# Reshaping a nanobody against B3QQE0

A lone methionine lies among the histidines and lysines of a loop-rich site on our target, the protein with UniProt accession B3QQE0. All structures and binding effects here are computed rather than measured, so they may be mistaken.

Target sequence: MKINLDRTSSGFCIGVQGTIHVAEEKLNQSGELYCLGDVVHNEVEVKRLEALGMETIDIPAFEELRDAEVLIRAHGEPPSTYETARRNNLAITDTTCPVVAKLQKTAKMLHQLGYQVIIYGKKIHPEVIGINGQCNDEGVVIKHPDLSDEAEIAPLDLGRKTALISQTTMDVPGFYELKKNLEKLFAEHGHRNPGTKSGEWMAVRDIDITSEKTGGRAMPELVYKDTICRQVSSRNGKLRDFALANDCIVFAAGRKSSNGQVLYSICKDANPHSYFIEDVDEIQPEWFVGENGKPVESVGICGATSTPMWLLEKVANYIGKTFGDDSGNPDA

Starting nanobody: EVQLVESGGGVVQPGRSLRLSCAASGFTFDDYAMHWVRQAPGKGLEWIGNIYYSGSTFYNPSLKSLVTISRDDSTNTLYLQMNSLRAEDTAIYYCAKEYLGSWDFDYWGKGTLVTVSS

Backbone model:
Amino acid sequence: MKINLDRTSSGFCIGVQGTIHVAEEKLNQSGELYCLGDVVHNEVEVKRLEALGMETIDIPAFEELRDAEVLIRAHGEPPSTYETARRNNLAITDTTCPVVAKLQKTAKMLHQLGYQVIIYGKKIHPEVIGINGQCNDEGVVIKHPDLSDEAEIAPLDLGRKTALISQTTMDVPGFYELKKNLEKLFAEHGHRNPGTKSGEWMAVRDIDITSEKTGGRAMPELVYKDTICRQVSSRNGKLRDFALANDCIVFAAGRKSSNGQVLYSICKDANPHSYFIEDVDEIQPEWFVGENGKPVESVGICGATSTPMWLLEKVANYIGKTFGDDSGNPDA
Amino acid sequence: EVQLVESGGGVVQPGRSLRLSCAASGFTFDDYAMHWVRQAPGKGLEWIGNIYYSGSTFYNPSLKSLVTISRDDSTNTLYLQMNSLRAEDTAIYYCAKEYLGSWDFDYWGKGTLVTVSS
């Protein structure tokens, strides 16, 4: 019986997992750490880290805090947060996700090059607040790709050189719909990149932005960069494929987690031999017996976006130790 | 106070179509992705699909040809159109609000019962 642990489409996203790992390391070293906002949207995990010495604080508490260590979450913070930390003599442990950190740098460089930066995203979202902070809060945030919200588009200067980027968690179809509608809007205003009849904007890469050139030429006036993280948007499909690839599925999550229940339904729909657990004591031996009365050939272990990887590893080790002779070595 | 109120359920004959509504209040509706989820008698939850505030929709592949999700941000209303209903579509249908792109649902409606019966 082979045991397959889903490390790629189960558990916290890679940025949140990195944040939790760093938090644990700091807490093991010092026994105390402040976190600006909830480290993860999971009360059990937050309580676990608080038991190790973490204290969650909000912006007002952060502004009054002095001479302490503060962890910055995966979605990052605007420059003003770091300025406050410097002023208050705070030691910053920055766990901004590399994807988000790269996007912040992209936004900053585009702004410094004189681009009007358009951000496809939600104005209230912490990631967008951080990105727009890199643009001195001058970024134009648009969440309606059809340009139907006049208040969103009112700040646009249609004659200015312009760059479109996105919050990492937005939908791909919406981003390209927005791009098309902006191309039309700017072209109707008489603003096009040279040599484009339809007024298409030019895709740019990080190397283009850092070199201020594309193919040896100055960057064009109208550009875009697709900054959407595909890992998040494809999770449901990957989870379904994992469920189909195994003879039975053990899905670990909290029963009170609506995320867990919905994602379990995706597994169950794909593989009727899917079983929900909160912990190893709920595992039933009959789950691992095939229709022929012999052990199933494979067991997939997965969980919700809120399921800690240590719990999935615990489940894999338990099943391997208890029911499998050829497993004891979960996928690393 | 956040409220989600489903309506449009009832008894319907197999093969017919039905449109469910979810009236939303107490939050900025067009800032959030919205989901439809159902629960058949004696069964667990089943995800039907979602719709982003952009209008983009994603569906459970096993239901994709049978359902359409739409939203009207001017009336704060989410819709589920169901076609060619079958007895196995008998369920309580819930709308749910997504928390900040997390695929975690912080508010649910009380549900509306659809019974497909000949």
């Amino acid at each position: 019986m082979k045991i397959n642990l889903d490390r790629t489409s189960s558990g916290f996203c890679i940025g949140v997992q990195g944040t939790i790992h760093v938090a644990e390391e700091k807490l093991n070293q010092s026994g105390e750490l402040y976190c600006l906002g909830d480290v993860v949207h999971n009360e059990v995990e937050v309580k676990r880290l608080e038991a190790l010495g973490m204290e969650t604080i909000d912006i007002p508490a952060f502004e009054e805090l002095r001479d302490a260590e503060v962890l910055i979450r995966a979605h990052g913070e605007p420059p003003s947060t770091y300025e406050t930390a410097r002023r208050n003599n705070l030691a910053i442990t920055d766990t901004t996700c590399p994807v988000v950190a790269k996007l912040q740098k992209t936004a900053k460089m585009l702004h410094q090059l004189g681009y009007q930066v358009i951000i496809y995203g939600k104005k209230i979202h912490p990631e967008v607040i951080g990105i727009n902070g890199q643009c001195n809060d001058e970024g134009v945030v648009i969440k309606h790709p059809d340009l139907s919200d006049e208040a969103e588009i009112a700040p646009l200067d249609l004659g200015r050189k312009t760059a479109l980027i996105s919050q990492t968690t937005m939908d791909v179809p919406g981003f390209y719909e927005l791009k098309k509608n902006l191309e039309k809007l700017f072209a109707e205003h008489g603003h096009r990149n040279p040599g484009t009849k339809s007024g298409e904007w030019m895709a740019v890469r990080d190397i283009d932005i850092t070199s201020e050139k594309t193919g040896g030429r100055a960057m064009p006036e109208l550009v875009y960069k697709d900054t959407i993280c595909r890992q998040v948007s494809s999770r449901n499909g990957k989870l379904r494929d994992f469920a189909l690839a195994n003879d039975c599925i053990v899905f670990a999550a909290g029963r009170k987690s609506s995320n867990g229940q919905v994602l379990y339904s995706i597994c169950k729909d794909a593989n009727p031999h899917s079983y929900f657990i909160e912990d190893v004591d709920e595992i039933q031996p009959e789950w691992f017996v095939g229709e022929n009365g012999k052990p199933v050939e494979s067991v997939g272990i997965c969980g919700a976006t809120s399921t800690p990887m240590w719990l999935l590893e615990k489940v894999a080790n338990y099943i391997g130790k208890t029911f499998g002779d050829d497993s004891g070595n979960p996928d690393a | 106070e956040v409220q989600l109120v489903e309506s449009g359920g009832g008894v319907v004959q197999p093969g017919r179509s039905l449109r469910l509504s979810c009236a939303a209040s107490g939050f900025t509706f067009d800032d959030y992705a919205m989901h439809w989820v159902r629960q058949a008698p004696g069964k667990g939850l089943e995800w039907i699909g979602n719709i982003y505030y952009s209008g983009s929709t994603f569906y459970n592949p096993s239901l994709k040809s049978l359902v359409t999700i739409s939203r009207d941000d001017s009336t704060n209303t989410l819709y589920l159109q169901m076609n060619s209903l079958r007895a196995e579509d008998t369920a309580i249908y819930y709308c749910a609000k997504e928390y900040l792109g997390s695929w975690d649902f912080d508010y649910w409606g009380k549900g509306t019962l659809v019974t497909v019966s000949s």

Residues are numbered sequentially along each chain, not by an antibody scheme. Each mutant is made from the template, the best design so far. The starting nanobody has no reliable pose on the target.

## Y99H and D104E

What do a histidine and a longer acid do in the binder's CDR3 loop? The mutant scores as poorly as the template, which stays. Neither settles convincingly on the target, so there are no contacts to compare.

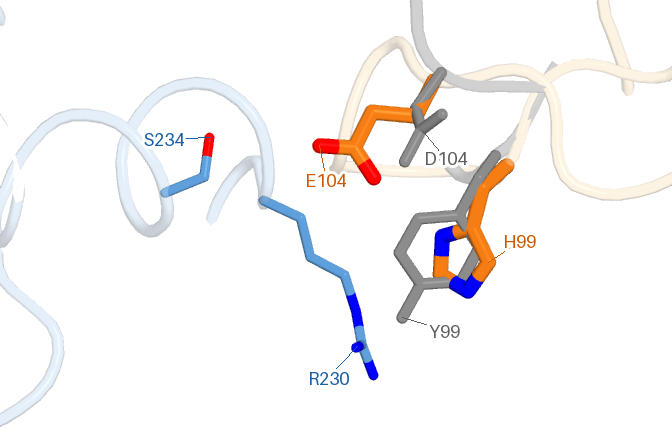
Y99H and D104E near target R230 and S234, with the old binder laid onto the new pose (old side chains gray, new ones orange, target residues blue). Only one of the repeated predictions is pictured each time, with dashes for its possible hydrogen bonds; the text goes by what most predictions agree on, which may be fewer bonds.

## W103D and D104E

What if the longer acid comes with an aspartate replacing CDR3's tryptophan? Predicted affinity stays just as low. Trading a bulky ring for a small charged group leaves the pose unresolved, and neither swap is kept.

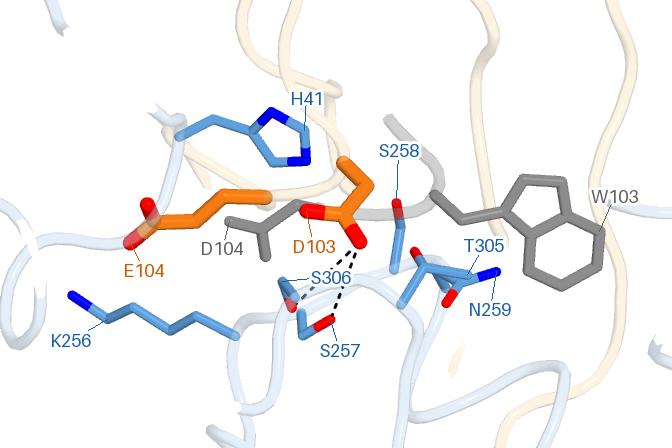
W103D and D104E beside target H41, K256 to N259, T305 and S306.

## L100S and G101D

How does CDR3 fare with serine for leucine and aspartate for glycine? It scores far above the template, and both swaps carry forward.

A credible pose appears. Binder D101 forms a salt bridge with target K122, and both hydrogen-bonds to and rests against target T169. Binder S100 only grazes target H125. Pairing an acid with the lysine plausibly anchors the loop, although the swaps come together and neither can take sole credit.

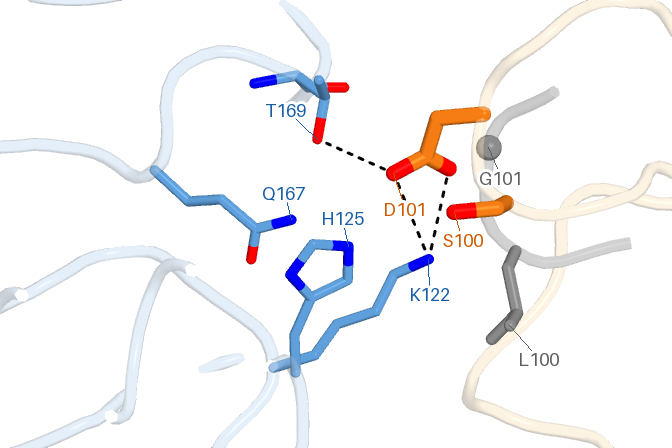
L100S and G101D with target K122, H125, Q167 and T169.

## E98V, D101E and S102G

What happens when that aspartate lengthens, with a new valine and glycine nearby? Predicted affinity falls sharply, and the template stands.

In the template, E98 has no lasting contact, D101 pairs with target K122, and S102 brushes target R235 and T305. The mutant has no dependable pose. A displaced charge or a floppier loop could be responsible, but these effects cannot be separated.

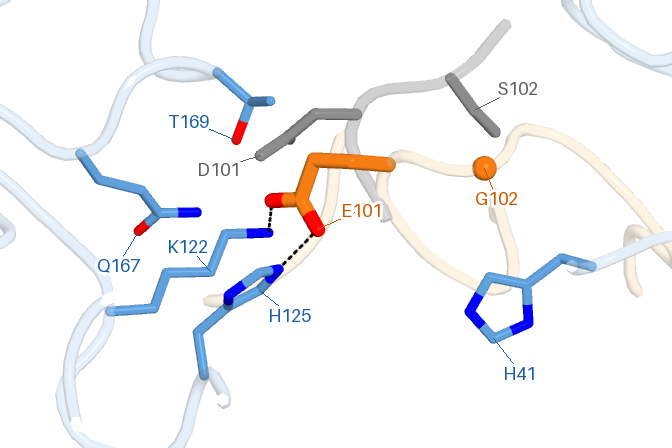
D101E and S102G with target H41, K122, H125, Q167 and T169.

## Y53W, W103D and D104S

Suppose CDR2 gains a tryptophan while CDR3 trades its own for aspartate and takes a serine next door? The mutant scores about level with the template and is set aside.

The pose nevertheless shifts. Binder W53 keeps the tyrosine's packing against target K122 and M170 and adds K143. Where binder W103 lay against target N236, L263 and I266, D103 hydrogen-bonds to target S257, S258, T305 and S306. Binder position 104 exchanges a hydrogen bond to target N259 for a backbone bond to S258. The polar gains may simply offset the lost hydrophobic packing.

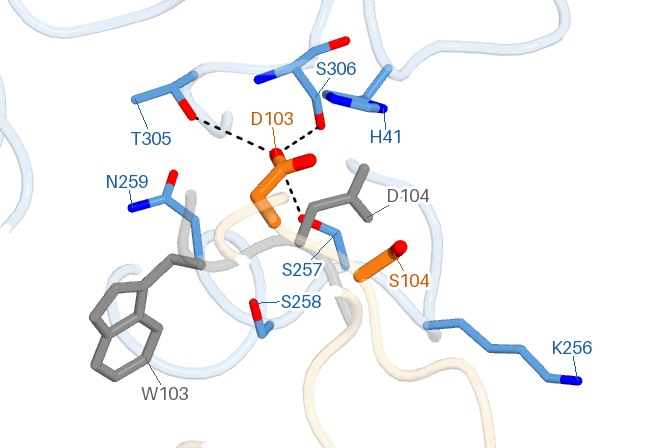
W103D and D104S among target H41, K256 to N259, T305 and S306.

## Y53W and S102G

How does the CDR2 tryptophan combine with a glycine in CDR3? This mutant scores below the template and is dropped. Binder Y53 had rested on target K122 and M170, with S102 lightly touching target R235 and T305. Now no trustworthy pose remains, so contacts cannot show which swap is responsible.

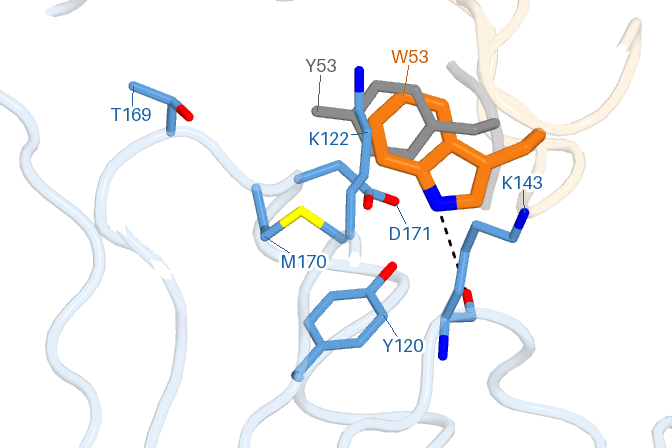
Y53W with target Y120, K122, K143 and T169 to D171.

## Y99E, W103D and D104E

What comes of turning two CDR3 aromatics into acids and lengthening an existing acid? Predicted affinity rises slightly, making this the new template.

Binder Y99 had leaned on target H41, whereas E99 finds no steady partner. Binder D103 gives up the tryptophan's hydrophobic contacts, lies against target N259 and uses its backbone to hydrogen-bond to target S258. Binder E104 loses the aspartate's bond to target N259 and only skims K256 to S258.

The pose shifts too, bringing framework W47 against target Q261, and framework N60 and P61 against target S265. The small gain may reflect this reseating along the helix more than any single acid.

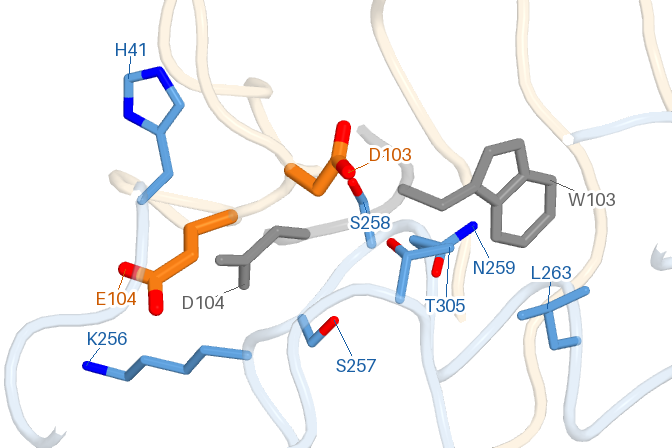
W103D and D104E with target H41, K256 to N259, L263 and T305.

## S102G

What does the glycine do by itself? The mutant scores far below the template, which is retained. Binder S102 sits against target H41 in the template, and without its side chain there is no reliable pose. Glycine both removes that contact and frees the backbone, which this particular design apparently cannot absorb.

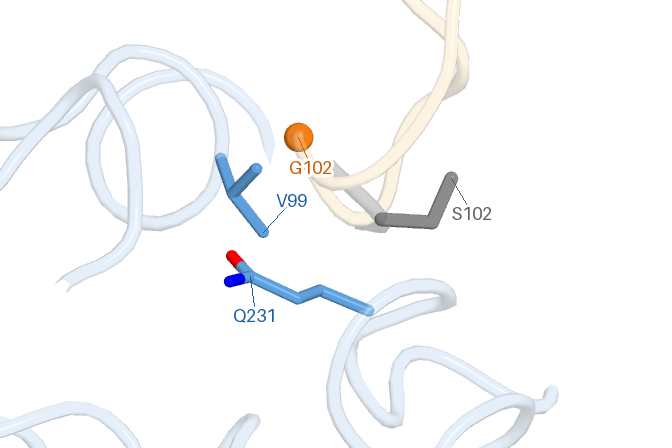
S102G near target V99 and Q231, with the old binder laid onto the new pose.

## Y53W and S100L

Does it matter if the larger CDR2 ring comes with leucine restored at 100? Predicted affinity hardly moves, and the template stays.

Binder W53 touches the same target residues as Y53: K122, K143 and M170. Where S100 only grazed target K122, L100 packs against K122 and I124 and bonds to K122 through its backbone. Elsewhere, binder D30 nears the like-charged target D149, and binder F105 leaves target S257, so gains and losses may cancel.

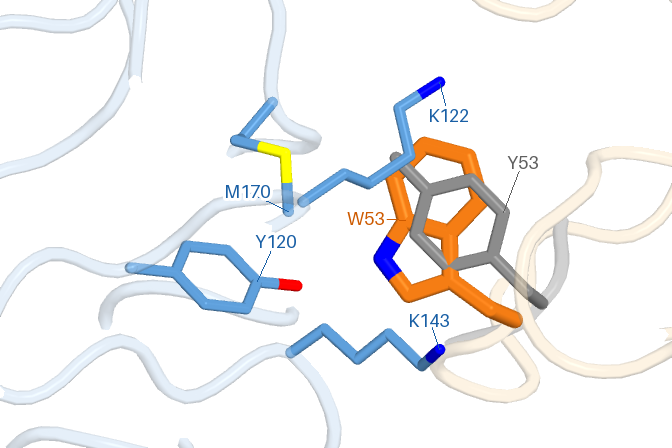
Y53W beside target Y120, K122, K143 and M170.

## Y53W and S102G on the more acidic CDR3

How does this pair behave now that the template carries E99, D103 and E104? It scores above the template, and both swaps are adopted.

Binder W53 keeps the tyrosine's partners, target K122, K143 and M170. Binder G102 has no stable contact, but target H41, formerly against the serine, now hydrogen-bonds to binder E99. Binder F105 loses its contact with target S257.

Glycine alone was very costly on this same template, so the tryptophan makes the difference between those mutants. Perhaps its broad ring holds the methionine and the lysines' hydrocarbon stems well enough for a flexible CDR3 to rearrange. The pair's earlier loss suggests that the surrounding CDR3 sequence matters too.

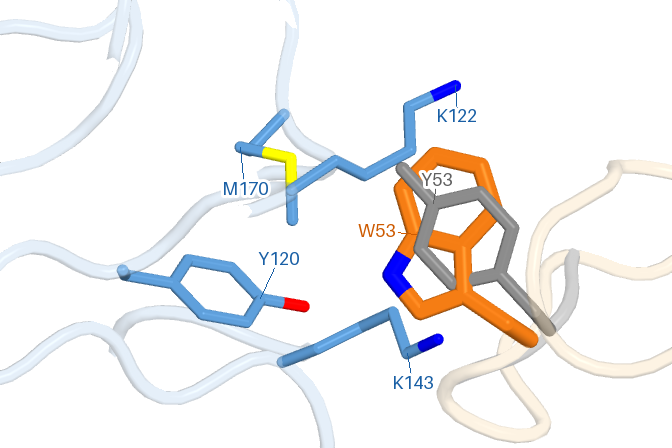
Y53W with target Y120, K122, K143 and M170.

## T28R and D101E

What do an arginine in CDR1 and a longer acid at 101 bring? The mutant scores roughly even with the template and is not kept.

Binder T28 had no steady partner, while R28 forms a salt bridge with target D149. Binder D101, by now only brushing target H41, R73, H75 and H125, becomes a glutamate that lies against H41 and hydrogen-bonds to H125. Binder Y52, however, loses its packing on target D171. The new polar contacts may barely repay the cost of shedding water.

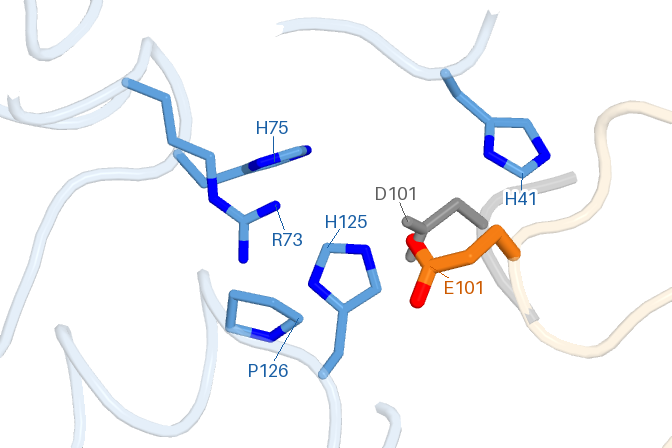
D101E with target H41, R73, H75, H125 and P126.

## E99H, D101E and E104D

What if position 99 takes histidine while the acids at 101 and 104 exchange lengths? Predicted affinity falls, so the template holds.

Binder H99 rests on target H41 in place of the glutamate's hydrogen bond. Binder E101 bonds to H41 and forms a salt bridge with target R73. Binder D104 trades packing on target K256 for a backbone bond to S258, while binder E98 loses its hold on that serine and binder P61 leaves target I266. Those losses may outweigh the new charge pair.

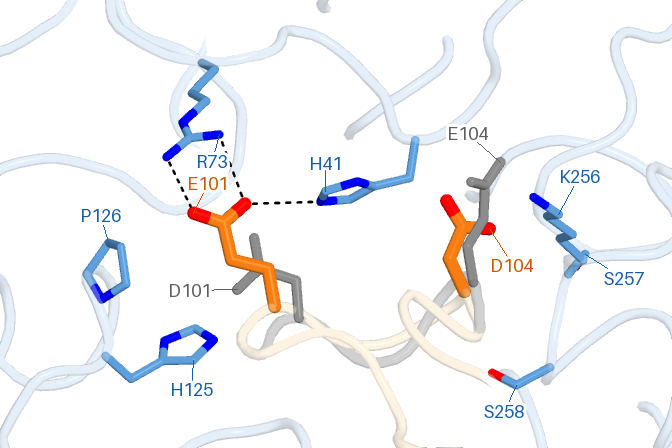
D101E and E104D with target H41, R73, H125, P126 and K256 to S258.

## W53R, S56H and E98Y

How do arginine and histidine in CDR2 fare alongside a tyrosine in CDR3? The mutant scores far below the template and is discarded.

No credible pose survives. In the template, W53 lies on target K122, K143 and M170, S56 bonds to target D171 and touches P173, and E98 bonds to target S258. Arginine could be repelled by the lysines, and the new rings may not fit where smaller polar groups did, but no swap is tested alone.

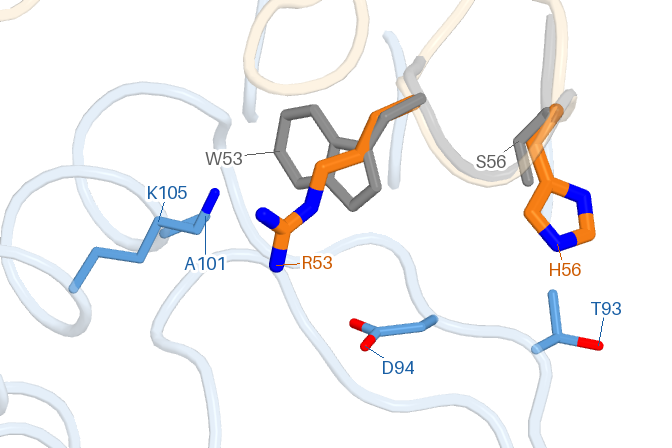
W53R and S56H near target T93, D94, A101 and K105, with the old binder laid onto the new pose.

## D101E

What is the longer acid worth on its own? Predicted affinity is essentially unchanged, as is the template. Unlike the loosely placed aspartate, binder E101 reaches target R73 for a salt bridge, hydrogen-bonds to target H41 and H125, and packs against H41 and P126. Desolvating and ordering a flexible charged side chain may cost about what these contacts return.

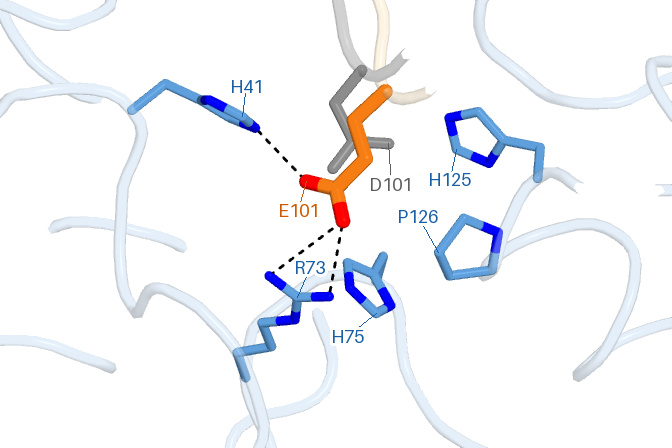
D101E among target H41, R73, H75, H125 and P126.

## E99H and D101E

And if histidine at 99 accompanies that glutamate, with E104 left alone? The mutant scores on a par with the template, which remains.

Binder H99 again replaces a hydrogen bond to target H41 with packing, and binder E101 engages target H41, R73 and P126. The earlier, lower-scoring mutant with these swaps differs only by E104D, which points to the shorter acid as the liability there. Binder E104 loses its packing on target K256 here too, so the surviving hydrogen bond from binder E98 to target S258 may be the more telling difference.

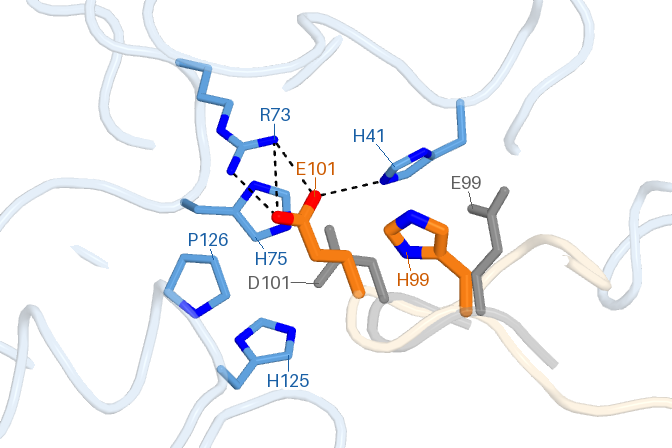
E99H and D101E with target H41, R73, H75, H125 and P126.

## What this target wants from a binder

The best design carries Y53W, Y99E, L100S, G101D, S102G, W103D and D104E. It scores far above the start, with moderate confidence in its predicted interface.

Final sequence: EVQLVESGGGVVQPGRSLRLSCAASGFTFDDYAMHWVRQAPGKGLEWIGNIYWSGSTFYNPSLKSLVTISRDDSTNTLYLQMNSLRAEDTAIYYCAKEESDGDEFDYWGKGTLVTVSS

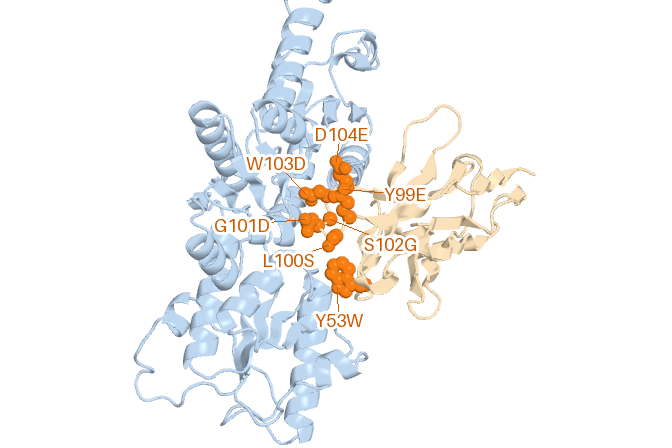
The whole final complex, with the target pale blue, the binder pale orange and side chains that differ from the start as orange spheres.

The predictions favor an aromatic at binder position 53 against target M170, K122 and K143. Around it, small hydroxyl side chains at binder 54 and 56 bond to target D171, and binder D30 and D31 pair with target K143.

In CDR3, they favor acids and small residues. Binder E98 bonds to target S258, E99 bonds to target H41, and E104 rests on target K256, while either acid serves at 101. The backbones of binder S100, D103 and F105 bond to target K122, S258 and K256, respectively. Framework W47, N60, P61 and S62 line the target helix from Q261 to D269.

The predictions discourage combining a positive charge at 53 with rings at 56 and 98, or shortening E104 alongside H99 and E101. Glycine at 102 is favored only with both W53 and the more acidic CDR3, and extra salt bridges to target R73 or D149 bring no clear predicted gain.